Interviewer: How does a small helical binder cover a greasy surface edged with charged and polar groups? That is the problem posed by this site on a DUF1569 domain-containing protein from Acinetobacter.

The target sequence is MQDMTSIQNLAQFKQFLMAQQGKTAQTLHWTLAQICEHCAQTILCSMQGYPTLKPLWFRHSIGALILKIFLFRGKMSHNLQAPLVGAKPIEINAQSAIDVLLQSIAQFQSYQGMLQPHFIFGQMSHADYDRYFTLHLKDHFSEVQFCN

The starting minibinder is MSPRDAFKVAVARRLASDALRIISQGSSQFDEFADIIADFFDGDDDDDDDDDDEFYRLLEKVREWIRRFRRRRRR

Structure prediction before any mutation:
């Protein structure tokens, strides 16, 4: 397992991803392409909107609480990993998957428009989305091993 | 926001506050809470779900979890 402990924001995760280009990836459950597609779609939805939102009573209470706990702990709960992902993966080939994810990160980093509410956590600032996406990426990429 | 939505938000926020007090006591308490929430995420993603049914189901599960925790502490 590669060490991602020092990664604290999307800029640092982006540098980590660029360092992995050209390497072979081994995964436990999802393929690298599926992981990258899912993560990229999750990031894009923060700018474009999530297709289905959980009810207001949830987003403004329990959802907000869960986000605060994730940000405080600095890691996501594996018990909530699958249910908290909103966007469905799209099919792309494996070689372009890292590039699509890198592009989504760059789009988010430069985005100056109105951010859309997260389907679970509700309204989030650009900084909170950056922190959340970093945790989300680290969690998914914990199942990925890059090899020379 | 409708008055019905405002009521549910207020009730759910009070419940979340009660849950936070328990969660702050240890990571195992959060893992228990996460299991309850995960079940609702997985089972409640149906477009046909009645919002009131989802609300009251979650409310009761969290309240029962709080009651179980308080019983363990009273011994």
């Amino acid at each position: 397992m590669q060490d991602m402990t020092s990664i604290q924001n999307l800029a640092q995760f982006k540098q980590f991803l660029m360092a992995q280009q050209g390497k072979t990836a081994q995964t436990l459950h999802w393929t690298l392409a599926q992981i990258c597609e899912h993560c990229a779609q999750t990031i894009l939805c923060s700018m474009q909107g999530y297709p289905t939102l959980k009810p207001l009573w949830f987003r403004h209470s329990i959802g907000a609480l869960i986000l605060k706990i994730f940000l405080f702990r600095g890691k996501m709960s594996h018990n909530l990993q699958a249910p908290l992902v909103g966007a469905k993966p799209i099919e792309i080939n494996a070689q372009s998957a890292i590039d699509v994810l890198l592009q989504s990160i760059a789009q988010f980093q430069s985005y100056q428009g109105m951010l859309q509410p997260h389907f679970i956590f509700g309204q989030m600032s650009h900084a909170d989305y950056d922190r959340y996406f970093t945790l989300h990426l680290k969690d998914h990429f914990s199942e990925v091993q890059f090899c020379n | 926001m409708s008055p019905r939505d405002a009521f549910k938000v207020a009730v759910a926020r009070r419940l979340a506050s009660d849950a936070l007090r328990i969660i702050s006591q240890g990571s195992s308490q959060f893992d228990e809470f996460a299991d309850i929430i995960a079940d609702f995420f997985d089972g409640d993603d149906d477009d046909d779900d009645d919002d009131d049914d989802e609300f009251y189901r979650l409310l009761e599960k969290v309240r029962e979890w709080i009651r179980r925790f308080r019983r363990r502490r009273r011994r």

Designer: The site is mostly helical, running through the target's W57, F58, I62, L65, I66, I69 and F70, with K54 and R73 at its edges. All structures and outcomes here are computed predictions, with no affinity measurements behind them.

Interviewer: Take the binder with D to E at position 5, F to Y at 33, D to K at 44 and D to P at 51. What happens?

Designer: It ranks far worse than the start, which remains the baseline. Proline gives up D51's hydrogen bond to target W57 and its contact with P55, while the ring at 33 shifts from target I62 to I66. The lost bond may matter, but no change is isolated.

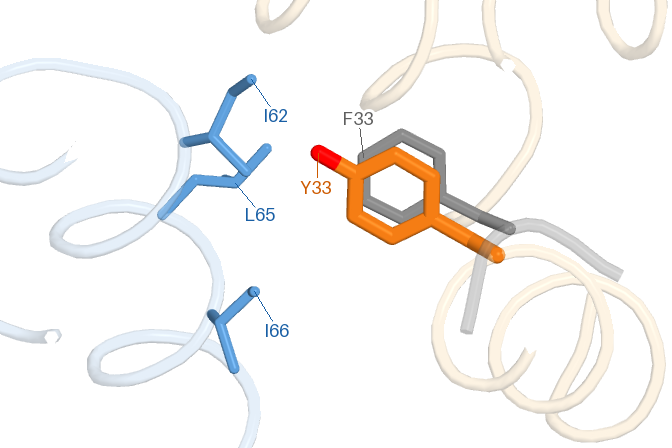
F to Y at 33 near target I62, L65 and I66, with the old side chain gray, the new orange and the target blue. These views use one predicted model apiece and draw its polar contacts as dashes; the text counts only contacts that most of the models share.

Interviewer: What about F to Y at position 41 and F to L at 55?

Designer: These are predicted to be very damaging, and no reliable binding arrangement emerges. Binder F41 had nestled among target F58, I66, P83, L84 and I120, where a hydroxyl may be unwelcome. Leucine also removes a ring that lay against target W57.

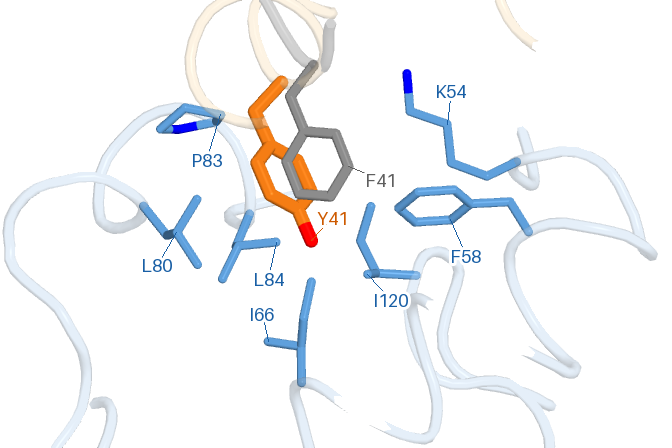
F to Y at 41, overlaid on the earlier pose, near target F58, I66, L84 and I120.

Interviewer: And F to I at position 33 with I to D at 37?

Designer: The mutant ranks far worse, again without a trustworthy pose. Both original residues touched target I62, and I37 also met I66 and L80. Burying a carboxylate there is a plausible cost.

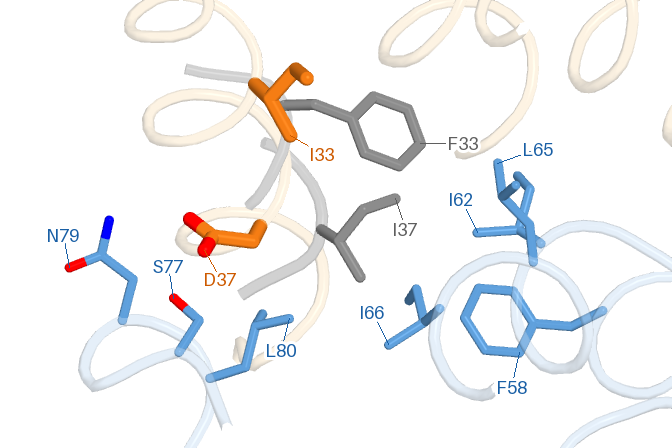
I to D at 37 and F to I at 33, overlaid on the earlier pose, near target I62, I66 and L80.

Interviewer: How about A to L at position 34 and E to A at 54?

Designer: The pair is expected to help and becomes the baseline. In the binder's second helix, A34 touched target L80, whereas leucine reaches I66 and F70. Residue 54 only grazes the target either way, so better hydrophobic filling at 34 is the likelier explanation.

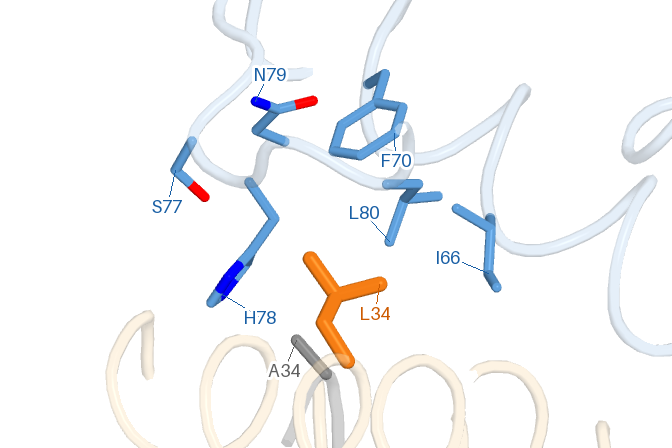
A to L at 34 near target I66, F70 and L80.

Interviewer: Now F to M at position 30, F to A at 41, D to F at 42 and L to V at 58?

Designer: This mutant is predicted to bind better, so all four changes carry forward. D42 had no stable partner, but phenylalanine meets target I66, F70, L80 and I120, perhaps making a large residue at 41 unnecessary. A41 still touches target F58. M30 trades target F70 for F72 while keeping I69 and R73, and V58 retains only W57. The credit belongs to the set.

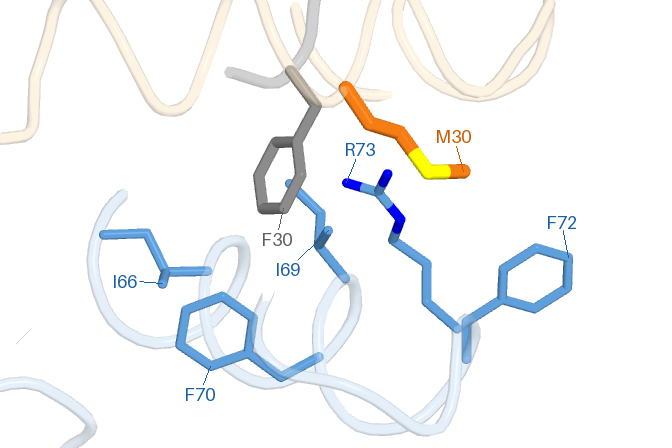
F to M at 30 near target I69, F70, F72 and R73.

Interviewer: What of K to L at position 8, V to A at 9, I to L at 23 and L to Q at 59?

Designer: They are predicted to weaken binding, and the baseline stays. L8 and L23 keep their partners, but A9 loses target L56 and Q59 lets go of W57. Binder R13 also loses its hydrogen bond to the backbone of target H60. Thinner cover around L56 and W57 may contribute.

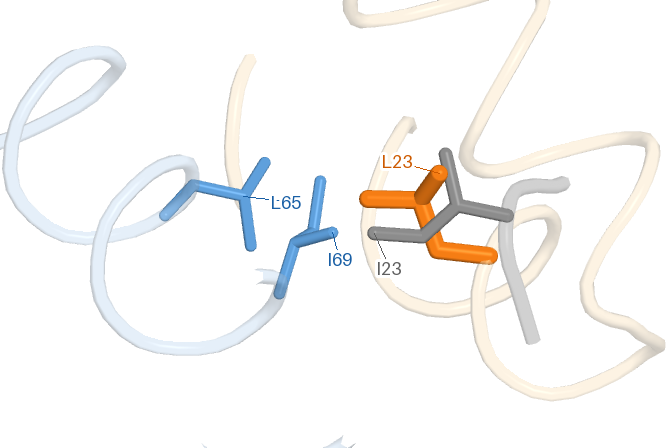
I to L at 23 near target L65 and I69.

Interviewer: Suppose V to I at position 9 and D to E at 53?

Designer: Both are predicted to be tolerated, without displacing the baseline. Isoleucine keeps target L56 and W57 and adds H60, while neither acid at 53 engages the target. Extra contact need not mean improvement.

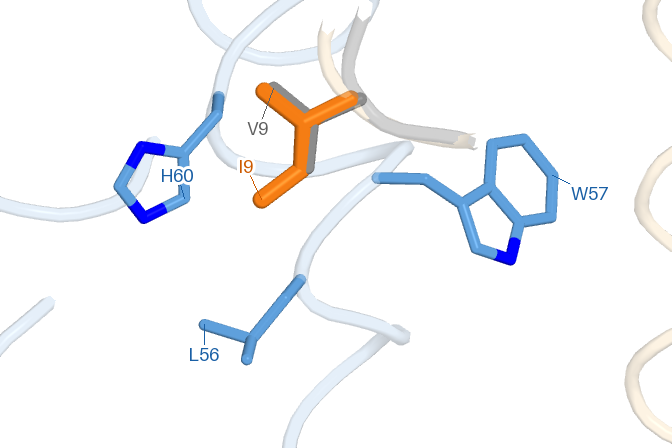
V to I at 9 near target L56, W57 and H60.

Interviewer: And L to I at position 20, M to H at 30, I to Q at 37 and F to M at 42?

Designer: That ranks far worse, with no dependable placement on the target. All four original residues touched its hydrophobic face. Polar groups at 30 and 37, or losing the ring at 42, could each be responsible.

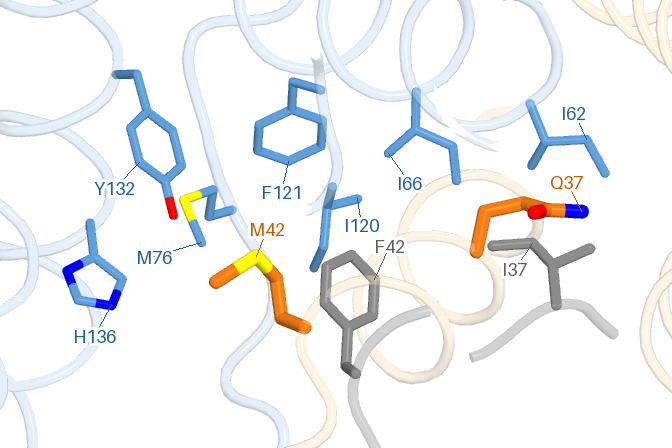
F to M at 42 and I to Q at 37, shown with target residues including I62, I66 and I120.

Interviewer: How does it fare with L to F at position 20, D to N at 31, L to S at 34 and D to E at 46?

Designer: Binding is predicted to weaken sharply. F20 adds target I69, but serine abandons L34's contacts with I66, I69, F70 and H78, touching L80 instead. The salt bridges from 31 to target R73 and from 46 to target K54 also vanish. Both kinds of loss probably count.

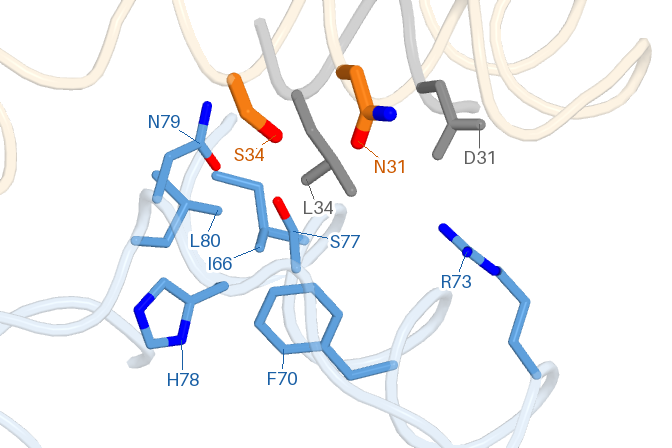
L to S at 34 and D to N at 31 near target I66, F70, R73 and L80.

Interviewer: What about the binder's loop, with G to Q at position 43 and D to P at 44?

Designer: The ranking hardly moves, so the baseline stands. Neither original residue held the target steadily. Q43 gains a backbone hydrogen bond to target K54 and P44 brushes it, but binder F42 loses target I66, possibly offsetting the gain.

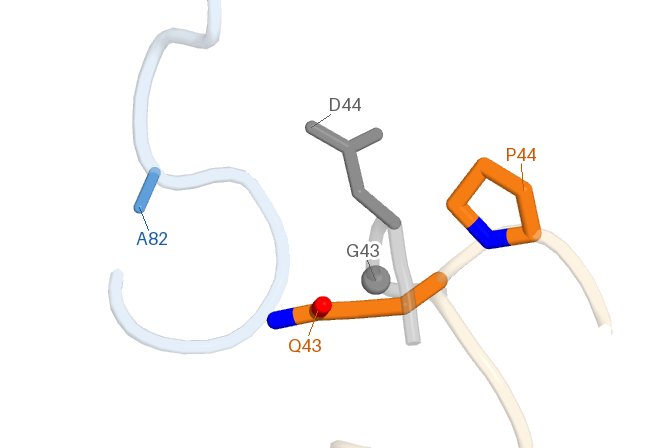
G to Q at 43 and D to P at 44 near target A82.

Interviewer: Consider A to G at position 16, D to E at 31, D to N at 35 and F to A at 42.

Designer: These are expected to hurt badly. E31 preserves the salt bridge to target R73, and the hydrogen bond from 35 moves from target H78 to N79. Alanine, however, cannot fill the space F42 occupied, my main suspect. Glycine also loses target S61 and may loosen the first helix.

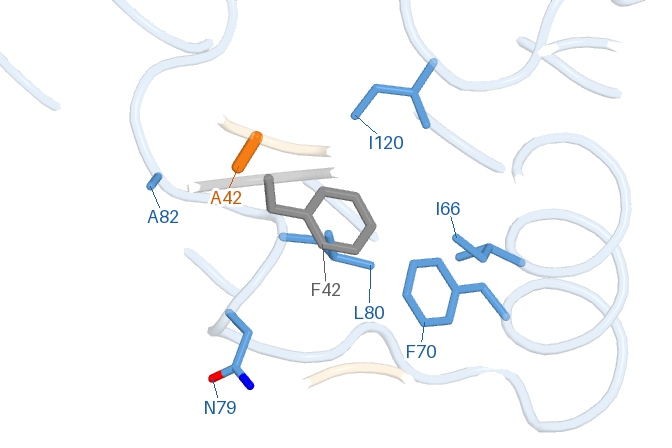
F to A at 42 near target I66, F70, L80 and I120.

Interviewer: And K to S at position 8, L to K at 20, I to V at 23 and D to N at 35?

Designer: The mutant is predicted to bind much worse. K20 still touches target L65 but brings positive charge near target K68, suggesting repulsion. V23 loses L65 and only skims I69, and N35 drops the hydrogen bond to target H78. S8 keeps its contact with W57.

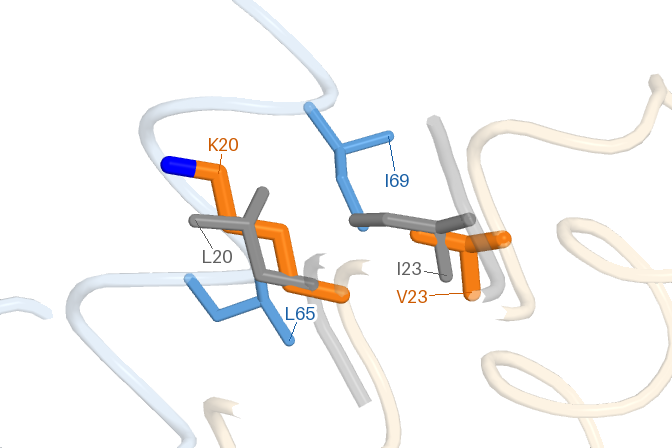
I to V at 23 and L to K at 20 near target L65 and I69.

Interviewer: What happens with I to M at position 37 and G to Q at 43?

Designer: It ranks level with the baseline, which stays. Methionine keeps target I62 but loses I66, and Q43 again makes a backbone hydrogen bond to target K54. Set beside the aspartate and glutamine mutants, this suggests that 37 needs hydrophobicity more than one exact shape.

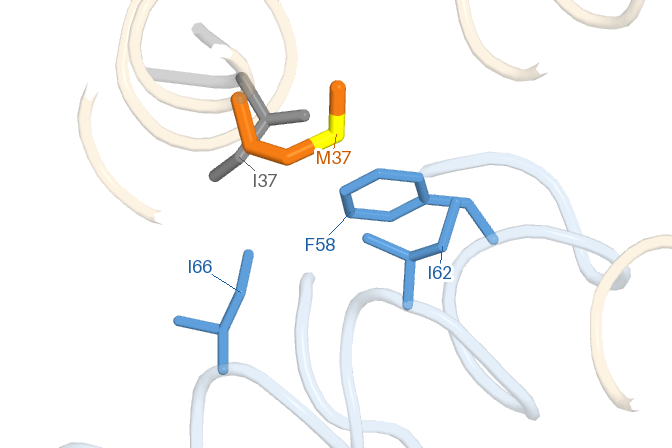
I to M at 37 near target F58, I62 and I66.

Interviewer: How about F to M at position 40 and D to I at 44?

Designer: The pair ranks worse. M40 keeps the backbone hydrogen bond to target K54 and touches P55, W57 and F58, but no longer rests against K54. Residue 44 still finds no partner. The ring may fit better, or an unpaired isoleucine may be costly.

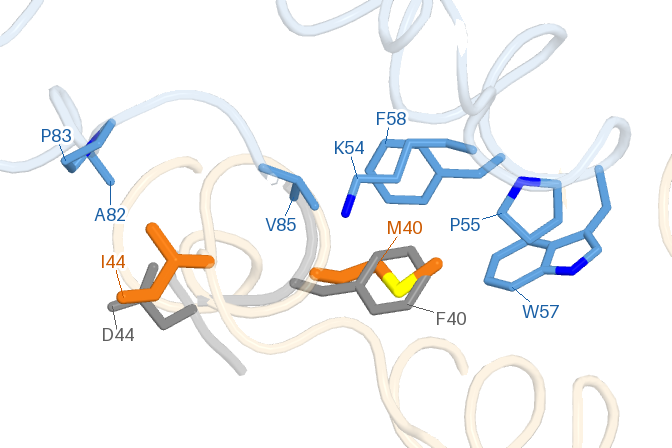
F to M at 40 and D to I at 44 near target K54, P55, W57 and F58.

Interviewer: And L to V at position 20 with M to L at 30?

Designer: Predicted binding falls steeply. V20 still meets target L65, while L30 keeps I69 and R73 but loses F72. Binder A12, A16 and I23 also shed contacts, hinting that the first helix sits differently. The contacts only partly explain so large a drop.

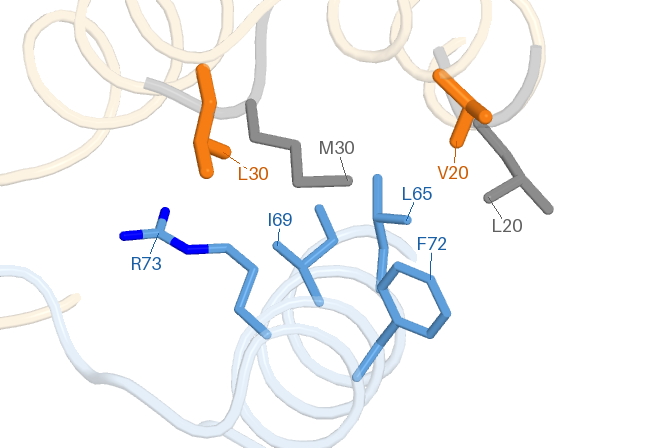
M to L at 30 and L to V at 20 near target L65, I69, F72 and R73.

Interviewer: What of R to Q at position 13 and F to Y at 55?

Designer: They are expected to make little difference, and are not kept. Glutamine preserves the hydrogen bond to target H60's backbone and the contact with S61, so arginine's charge seems dispensable. Y55 lies against target W57, as phenylalanine did.

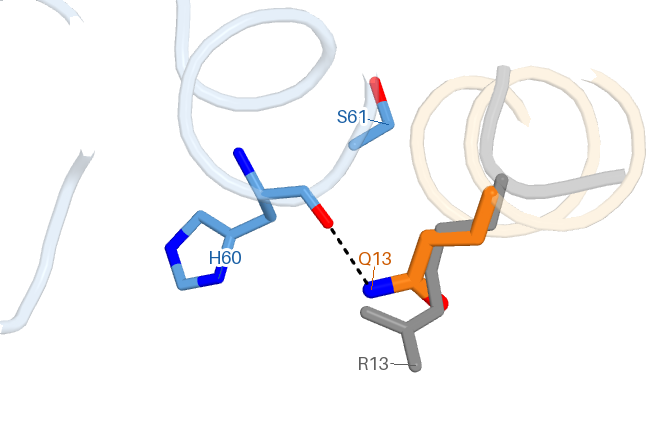
R to Q at 13 near target H60 and S61.

Interviewer: And I to M at position 23 with L to K at 34?

Designer: This is predicted to be very damaging. M23 retains target L65 and I69. K34 hydrogen-bonds to target S77 and touches N79 and L80, but leaves I66, I69 and F70. As with serine, the polar residue seems to forfeit valuable hydrophobic contact.

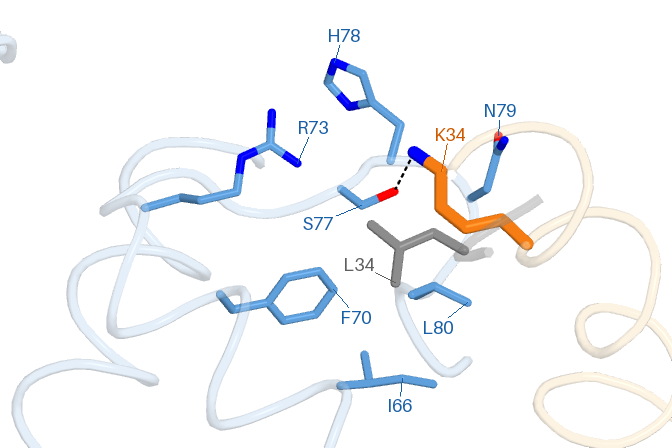
L to K at 34 near target I66, F70, S77, N79 and L80.

Interviewer: Which design comes out best overall?

Designer: The baseline carrying M30, L34, A41, F42, A54 and V58. It ranks far better than the start, and its interface is predicted with confidence.

Its sequence is MSPRDAFKVAVARRLASDALRIISQGSSQMDEFLDIIADFAFGDDDDDDDDDDAFYRVLEKVREWIRRFRRRRRR

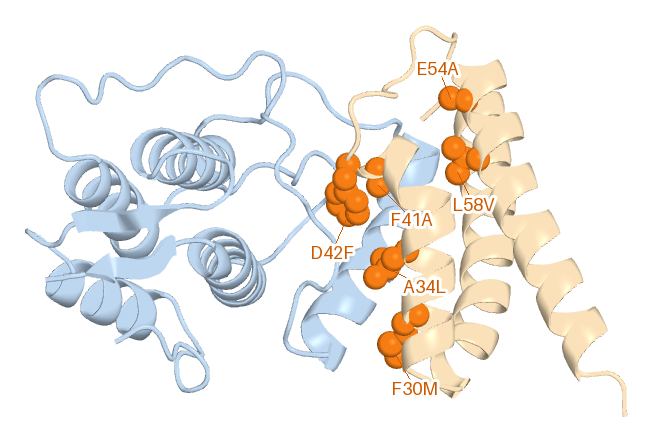
The whole final complex, with the target pale blue, the binder pale orange and side chains that differ from the start as orange spheres.

Interviewer: So what does this target want from a binder?

Designer: The predictions favor a hydrophobic second helix: leucine at 34 against target I66 and F70, phenylalanine at 42 reaching L80 and I120 with alanine beside it at 41, isoleucine or methionine at 37 against I62, and methionine at 30 near F72. They favor keeping binder L20 and I23 over target L65, and rings at 40 and 55 beside target W57. At the rim, they favor acids at 31 and 46 facing target R73 and K54, and hydrogen bonds from 13, 35 and 51.

They disfavor polar residues at 34 and 37, positive charge at 20, and smaller side chains replacing F42. Since the changes come in groups, each single-position preference remains an inference.